Biochemist: The target is the Hpt domain-containing protein from Tepidicaulis: MSEDNADEILARAHAAVAALKEGYRAQLVQDIETLRACLHALEGEQTDAEAPLQELFVTSHNVKGQAGTFGYDLITSISELLCEFLRAKPALSDDVVLIVRAHVDALSLLVDHDVEGNGGELGTEVVEKLKRLQEAA

The starting minibinder is: MRRRRRRMSRRELREEAIELILEIAESIIRRLRRIIQELQARGASPRAIRRFQRLYHRLVRKIVKILEEIVEEQA

Backbone model:
Amino acid sequence: MSEDNADEILARAHAAVAALKEGYRAQLVQDIETLRACLHALEGEQTDAEAPLQELFVTSHNVKGQAGTFGYDLITSISELLCEFLRAKPALSDDVVLIVRAHVDALSLLVDHDVEGNGGELGTEVVEKLKRLQEAA
Amino acid sequence: MRRRRRRMSRRELREEAIELILEIAESIIRRLRRIIQELQARGASPRAIRRFQRLYHRLVRKIVKILEEIVEEQA
Repeated sequence: MSEDNADEILARAHAAVAALKEGYRAQLVQDIETLRACLHALEGEQTDAEAPLQELFVTSHNVKGQAGTFGYDLITSISELLCEFLRAKPALSDDVVLIVRAHVDALSLLVDHDVEGNGGELGTEVVEKLKRLQEAA
Repeated sequence: MRRRRRRMSRRELREEAIELILEIAESIIRRLRRIIQELQARGASPRAIRRFQRLYHRLVRKIVKILEEIVEEQA
């Protein structure tokens, strides 16, 4: 196998990984749109929050499971916090809605600007603040 | 029950949520400014620089919308 052939194979592998990551980012954007739609349903006048809360949980769980694969560690951490908060099935209140909104808004900003990794000092501060917000419920 | 140890008022909760959003936004703004400065220093095309300037303006509009929604929900 010639050196040129090995270089070509490596270049094709890199292109394939880049394409998978781009497709995953499109899925993240769609998942964030789903989270926002569920949040708006919670914020509207309604008598049954069960469906939007369940979809928030399922979608945040999906974001958590996939984001870590592509190096979006901060997005993963925030999604995990949201997923765990919803798993506890908190009673619906304005405080709960505000807490969920804070998580969804944070995720939306990070995804829209393709923030990868754990965010360093910012990431630590964000995770700590979200944990503190959850304690209000 | 953990709520008794660390309970925040509704007003404090709202303030913390706003502060969180502003901290994230500031970090992203600093990243965008550094990218624009590096592109300018390297003599990048005006088209490439304008692309990042548009991302900056979109971020600002999104922050305003997020903050307005938090304030409107208070009313």

Structural biologist: Every structure and binding effect here is computed rather than measured.

Biochemist: What does Arg2His do, in the binder's N-terminal loop?

Structural biologist: The starting design has no reliable pose, so Arg2 has no known partners. The variant scores about the same and still cannot be placed. The start remains the incumbent.

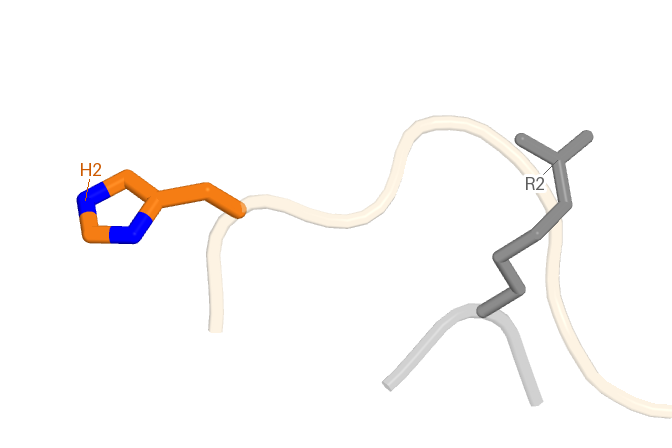
Arg2His, with no target residue near enough to draw; close-ups show old side chains in gray, new ones in orange and target residues in blue. These views use one predicted model apiece and draw its polar contacts as dashes; some don't hold up in repeat predictions, and the text doesn't count them.

Biochemist: And Arg10His/Leu55Val, one substitution in each helix?

Structural biologist: Neither old residue has assignable contacts. This is a better predicted binder and becomes the incumbent. A pose emerges, with His10 against the target's Asp94 and Leu98 and hydrogen-bonded to Asp95, while Val55 only grazes its His113. The histidine may anchor the first helix, but the two substitutions are not separated.

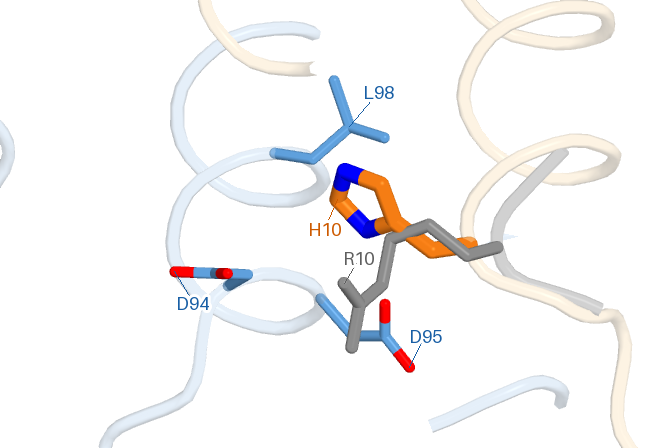
Arg10His with target residues Asp94, Asp95 and Leu98.

Biochemist: What about Ile66His, in the second helix?

Structural biologist: Ile66 rests on the target's Asp105 and Leu109. The calculation shows no clear preference, so the incumbent stays. The pose shifts, and His66 hydrogen-bonds to the target's Ser108 and touches Leu109 and Asp112. Contacts gained and lost elsewhere may cancel out.

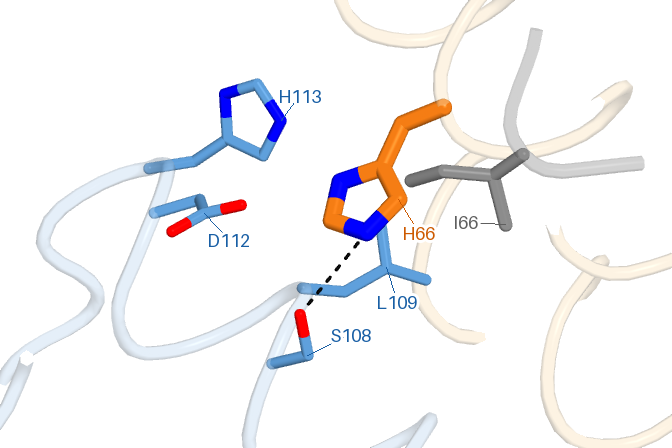
Ile66His with target residues Ser108, Leu109, Asp112 and His113.

Biochemist: How does Leu13Ile/Lys62Met fare?

Structural biologist: In the first helix, Leu13 touches the target's Asp95, Leu133 and Ala136. In the second, Lys62 lies on the target's Leu109, hydrogen-bonds to Ser108 and forms a salt bridge with Asp112, though near the positive Arg36. The variant scores level with the incumbent and is set aside. Ile13 adds the target's Leu98, while Met62 keeps the packing without the polar bonds. Relief from repulsion may offset their loss.

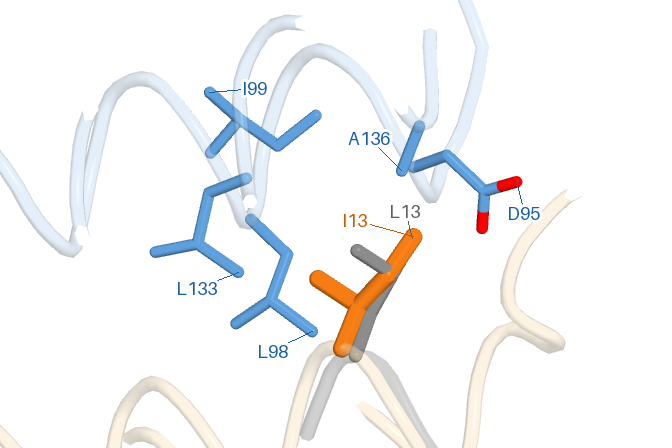
Leu13Ile with target residues Asp95, Leu98, Ile99, Leu133 and Ala136.

Biochemist: What happens with Arg7Asn/Leu59His/Glu73Asp?

Structural biologist: Arg7, in the loop, hydrogen-bonds to the backbone of the target's Ala137. On the second helix, Leu59 meets the target's His113 and Glu73 pairs with its Arg101. The combination is expected to reduce affinity and is dropped. No dependable pose remains. Shorter polar side chains may not reach their partners, or His59 may pack less well.

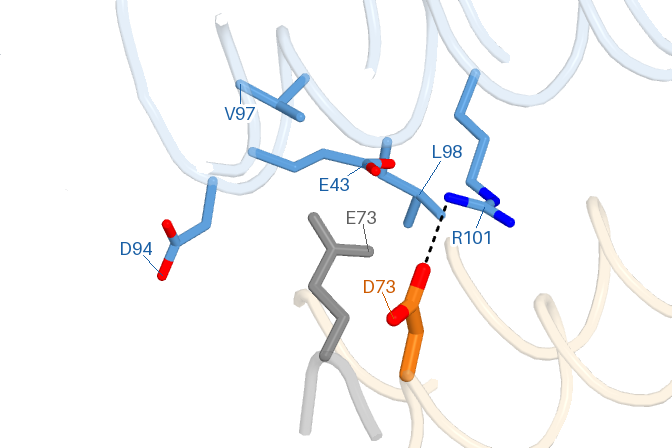
Glu73Asp with target residues including Asp94, Leu98 and Arg101.

Biochemist: And Met8Leu/Leu13Phe/Ile21Thr?

Structural biologist: Met8, in the loop, shares the target's Leu133 and Ala136 with Leu13 and also touches Arg132. Ile21, in the first helix, contacts the target's Asp105 and Leu109. This is a far poorer predicted binder, with no reliable pose, and is discarded. Phenylalanine may crowd its site and threonine offers less nonpolar surface, but neither is isolated.

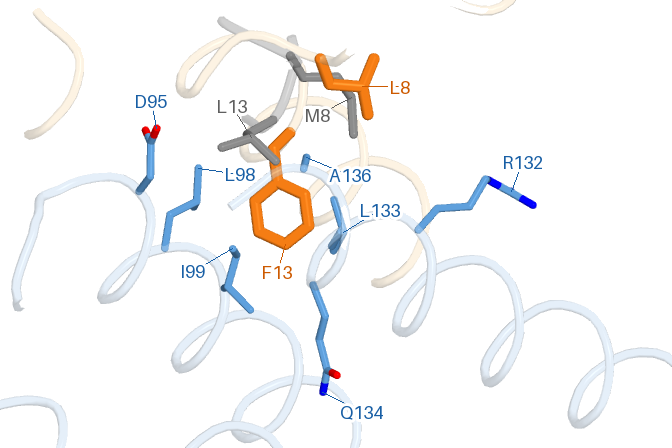
Leu13Phe and Met8Leu, overlaid on the incumbent's pose, with target residues including Leu98, Leu133 and Ala136.

Biochemist: What about Ile21Asp/Arg31Leu, both in the first helix?

Structural biologist: Ile21 sits on the target's Asp105 and Leu109, and Arg31 hydrogen-bonds to the backbone of its His113. The calculation strongly disfavors the pair, so the incumbent holds. The binder can no longer be placed. Asp21 would put a negative charge beside the target's Asp105, and Leu31 cannot make arginine's hydrogen bond; either could matter.

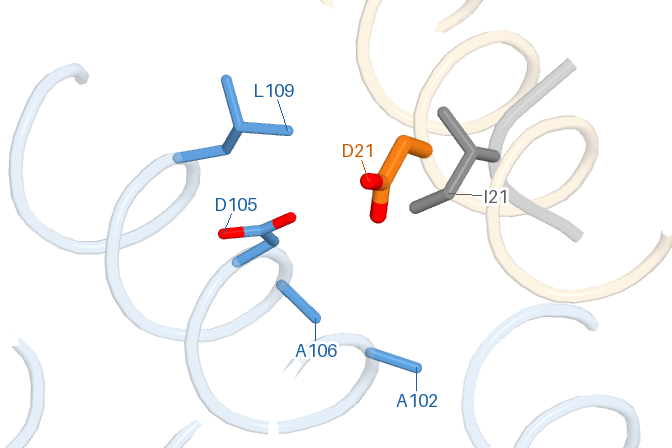
Ile21Asp with target residues Ala102, Asp105, Ala106 and Leu109.

Biochemist: How does Leu20Asp/Ser27Ala/Ile28Leu compare?

Structural biologist: Along the first helix, Leu20 nestles among the target's Val126, Lys129 and Leu130, Ser27 touches its Leu122, and Ile28 meets its Leu109 and His113. The variant scores far below the incumbent and is dropped. Its pose is uncertain. I suspect Asp20, since burying a charge among nonpolar groups is costly.

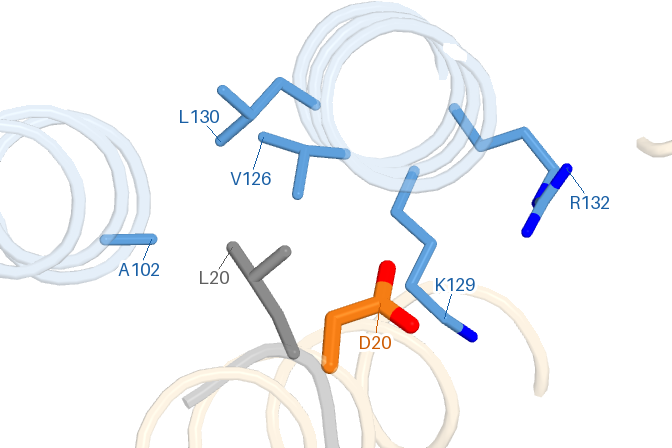
Leu20Asp, overlaid on the incumbent's pose, with target residues including Val126, Lys129 and Leu130.

Biochemist: What does Glu16Val do?

Structural biologist: Glu16, in the first helix, forms a salt bridge with the target's Lys129 and touches Leu133. The substitution is expected to enhance affinity and is carried forward. Val16 lies against both residues, and the binder's Glu23 takes over the salt bridge. Valine probably suits the leucine and the lysine's hydrocarbon stem better than a carboxylate does.

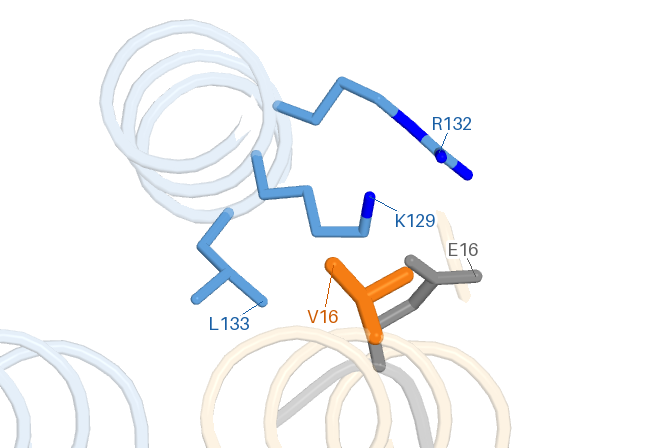
Glu16Val with target residues Lys129, Arg132 and Leu133.

Biochemist: And Ile28Leu by itself?

Structural biologist: Ile28 contacts the target's Leu109 and His113. The calculation favors leucine, giving a new incumbent. The partners are unchanged, so contacts do not explain the gain; leucine's greater helix propensity might. It also seems an unlikely culprit in the earlier triple variant.

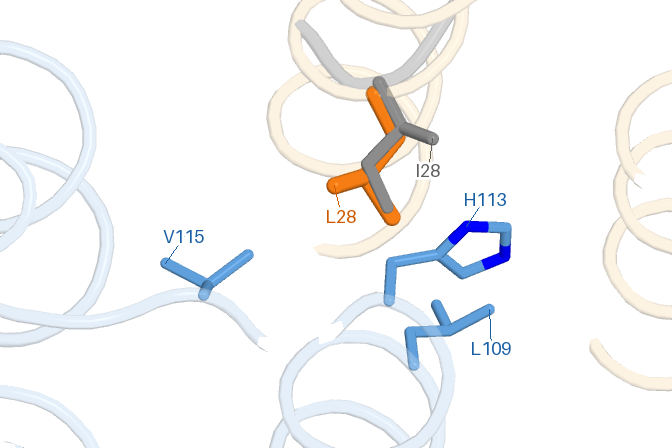
Ile28Leu with target residues Leu109, His113 and Val115.

Biochemist: What about Ile24Thr?

Structural biologist: Ile24 sits midway along the first helix, among the target's Ala106, Leu109, Leu110 and Val126. Threonine is expected to reduce affinity sharply and is not kept. This one substitution leaves no reliable pose, probably because a smaller side chain bearing a hydroxyl fits poorly in a wholly nonpolar pocket.

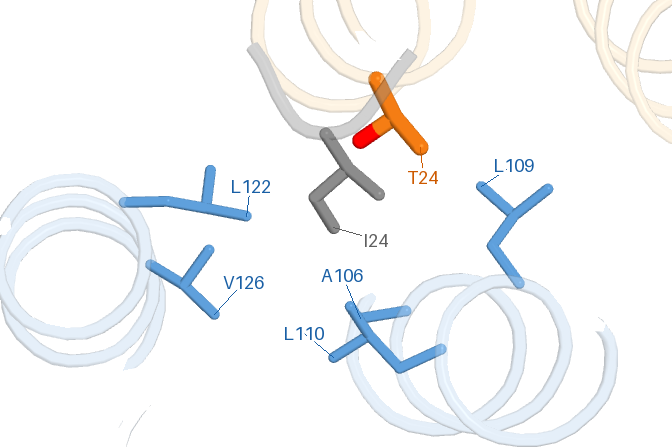
Ile24Thr, overlaid on the incumbent's pose, with target residues including Ala106, Leu109, Leu110 and Val126.

Biochemist: How does Ser9Asn/Glu23Leu fare?

Structural biologist: Ser9, in the loop, makes no lasting contact. Glu23, in the first helix, pairs with the target's Lys129 but lies against its negative Glu125. The variant scores above the incumbent and replaces it. Leu23 spans the target's Leu122, Glu125, Val126 and Lys129, and the binder's Glu19 picks up the salt bridge. Asn9 stays uninvolved, so more packing and less repulsion at position 23 are the likelier, though unisolated, explanation.

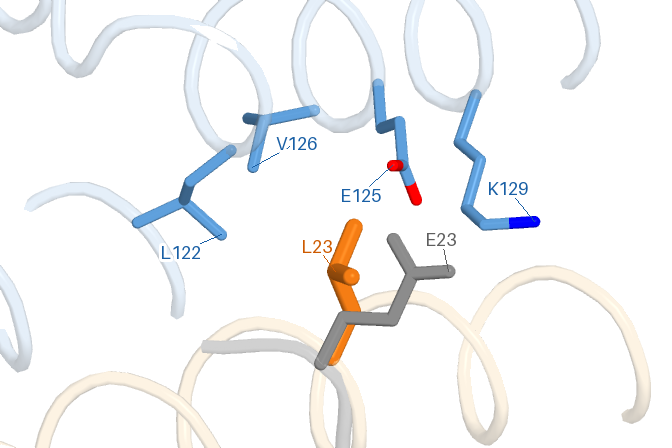
Glu23Leu with target residues Leu122, Glu125, Val126 and Lys129.

Biochemist: And Arg5Gly, in the loop?

Structural biologist: Arg5 lies against the target's Arg132, another positive charge. Predicted affinity is essentially unchanged, and the incumbent stays. Gly5 makes no persistent contact, so lost packing and lost repulsion may balance.

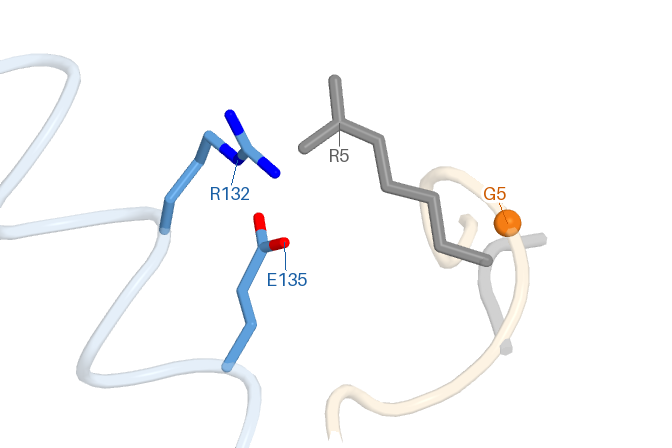
Arg5Gly with target residues Arg132 and Glu135.

Biochemist: What happens with Arg5Ile/Glu19Gly?

Structural biologist: Arg5 again borders the target's Arg132, while Glu19, in the first helix, holds the salt bridge to its Lys129. This is a much poorer predicted binder and is discarded. It has no dependable pose. Since Arg5 appears dispensable, I suspect Gly19, which removes the bridge and may loosen the helix, although Ile5 is untested alone.

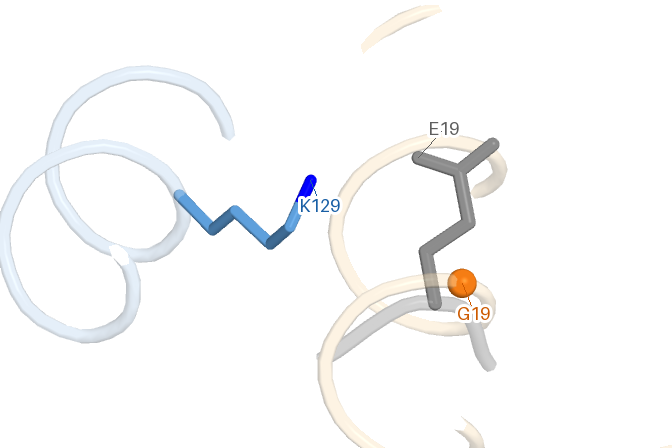
Glu19Gly, overlaid on the incumbent's pose, with target residue Lys129.

Biochemist: What about Leu23Ile?

Structural biologist: Leu23 covers the target's Leu122, Glu125, Val126 and Lys129. The two score about equally, and leucine stays. Ile23 keeps the same partners, suggesting that nonpolar character matters more here than branching.

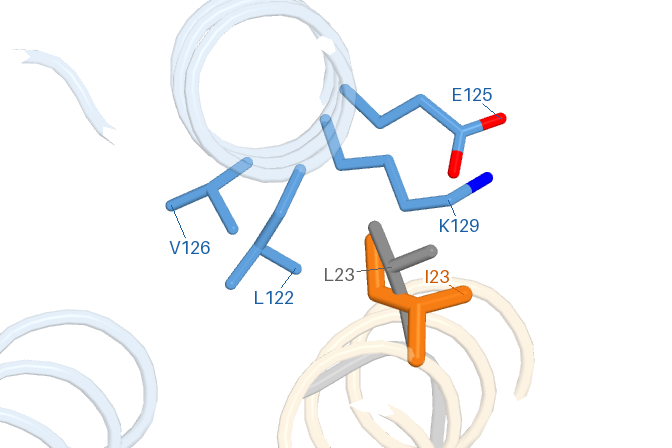
Leu23Ile with target residues Leu122, Glu125, Val126 and Lys129.

Biochemist: And Leu28Ile/Arg31Leu/Glu69Gly?

Structural biologist: Leu28 touches the target's Leu109 and His113, and Arg31 bonds to that histidine's backbone. Glu69, in the second helix, just brushes the target's Arg101. The variant is heavily disfavored by the calculation and is dropped. Ile28 adds the target's Val115, Leu31 loses steady contact, and Gly69 remains marginal. Undoing the earlier gain at 28, losing the hydrogen bond and putting glycine in a helix could all contribute.

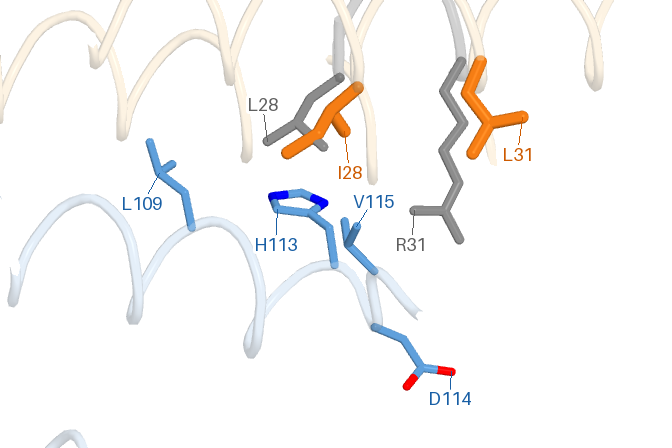
Leu28Ile and Arg31Leu with target residues Leu109, His113, Asp114 and Val115.

Biochemist: How does Leu13Met/Ile35Arg/Val64Ala compare?

Structural biologist: Leu13 now touches the target's Asp95, Leu98, Leu133 and Ala136. Ile35 and Val64, one in each helix, have no stable contacts. The result is a better predicted binder and the new incumbent. Met13 also reaches the target's Ile99, and the binder's Met8 regains its Leu133 and Ala136 contacts. Flexible methionine may fill the site better, though Arg35 and Ala64, still without steady partners, could help indirectly.

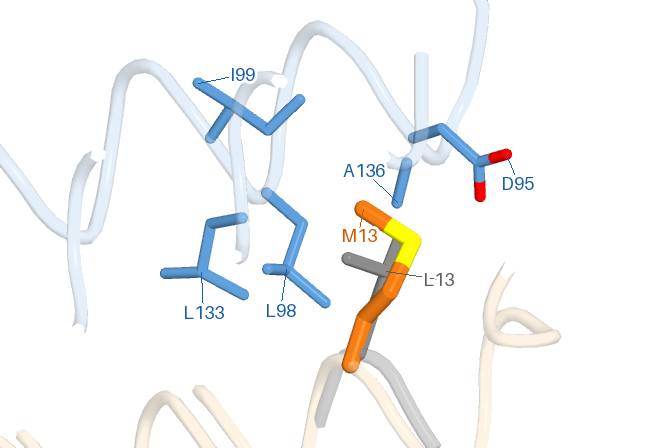
Leu13Met with target residues Asp95, Leu98, Ile99, Leu133 and Ala136.

Biochemist: What does Arg5Gly/Arg14Gln do?

Structural biologist: Arg5 now has no steady partner, and Arg14, in the first helix, leans on the target's Leu98. The calculation finds little difference, so the incumbent stands. Gly5 stays out of contact and Gln14 keeps the packing, which apparently needs no charge.

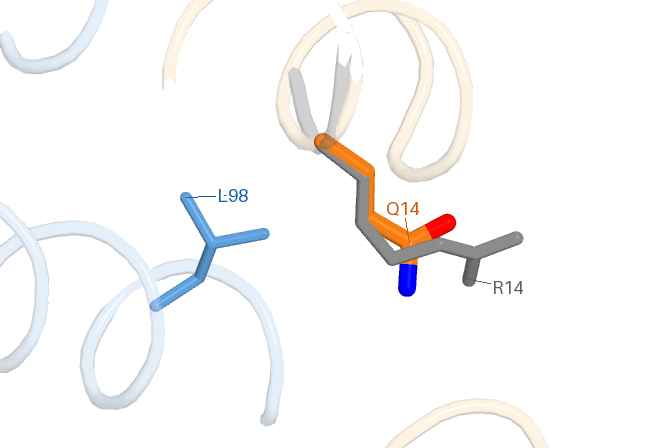
Arg14Gln with target residue Leu98.

Biochemist: Which design is best overall?

Structural biologist: The incumbent, carrying Ser9Asn/Arg10His/Leu13Met/Glu16Val/Glu23Leu/Ile28Leu/Ile35Arg/Leu55Val/Val64Ala. It scores far above the start and has a confidently predicted interface: MRRRRRRMNHREMREVAIELILLIAESLIRRLRRRIQELQARGASPRAIRRFQRVYHRLVRKIAKILEEIVEEQA

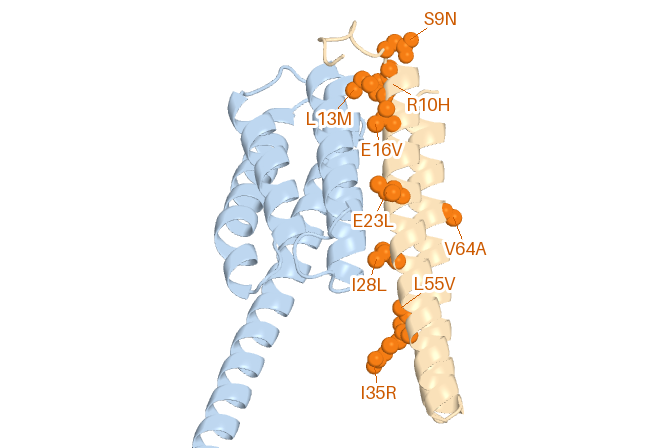
The final complex, with the target pale blue, the binder pale orange and side chains that differ from the start as orange spheres.

Biochemist: So what does this target want from a binder?

Structural biologist: The predictions favor a nonpolar stripe along the binder's first helix, at positions 13, 16, 20, 21, 23, 24 and 28, covering target residues such as Leu98, Leu109, Leu122, Val126 and Leu133. Single substitutions support valine at 16, isoleucine at 24 and leucine at 28, with leucine or isoleucine at 23. Methionine at 13 has less direct support.

Around that stripe, the favored design places His10 by the target's Asp95, Glu19 by its Lys129 and Arg31 by its His113 and Val115. The binder's second helix adds Leu59, Lys62 and Ile66, though 62 and 66 seem adaptable, as do 5 and 14.

The clearest thing to avoid is a small polar residue at 24. From combined substitutions only, the predictions also caution against aspartate at 20 or 21, glycine at 19 and leucine at 31.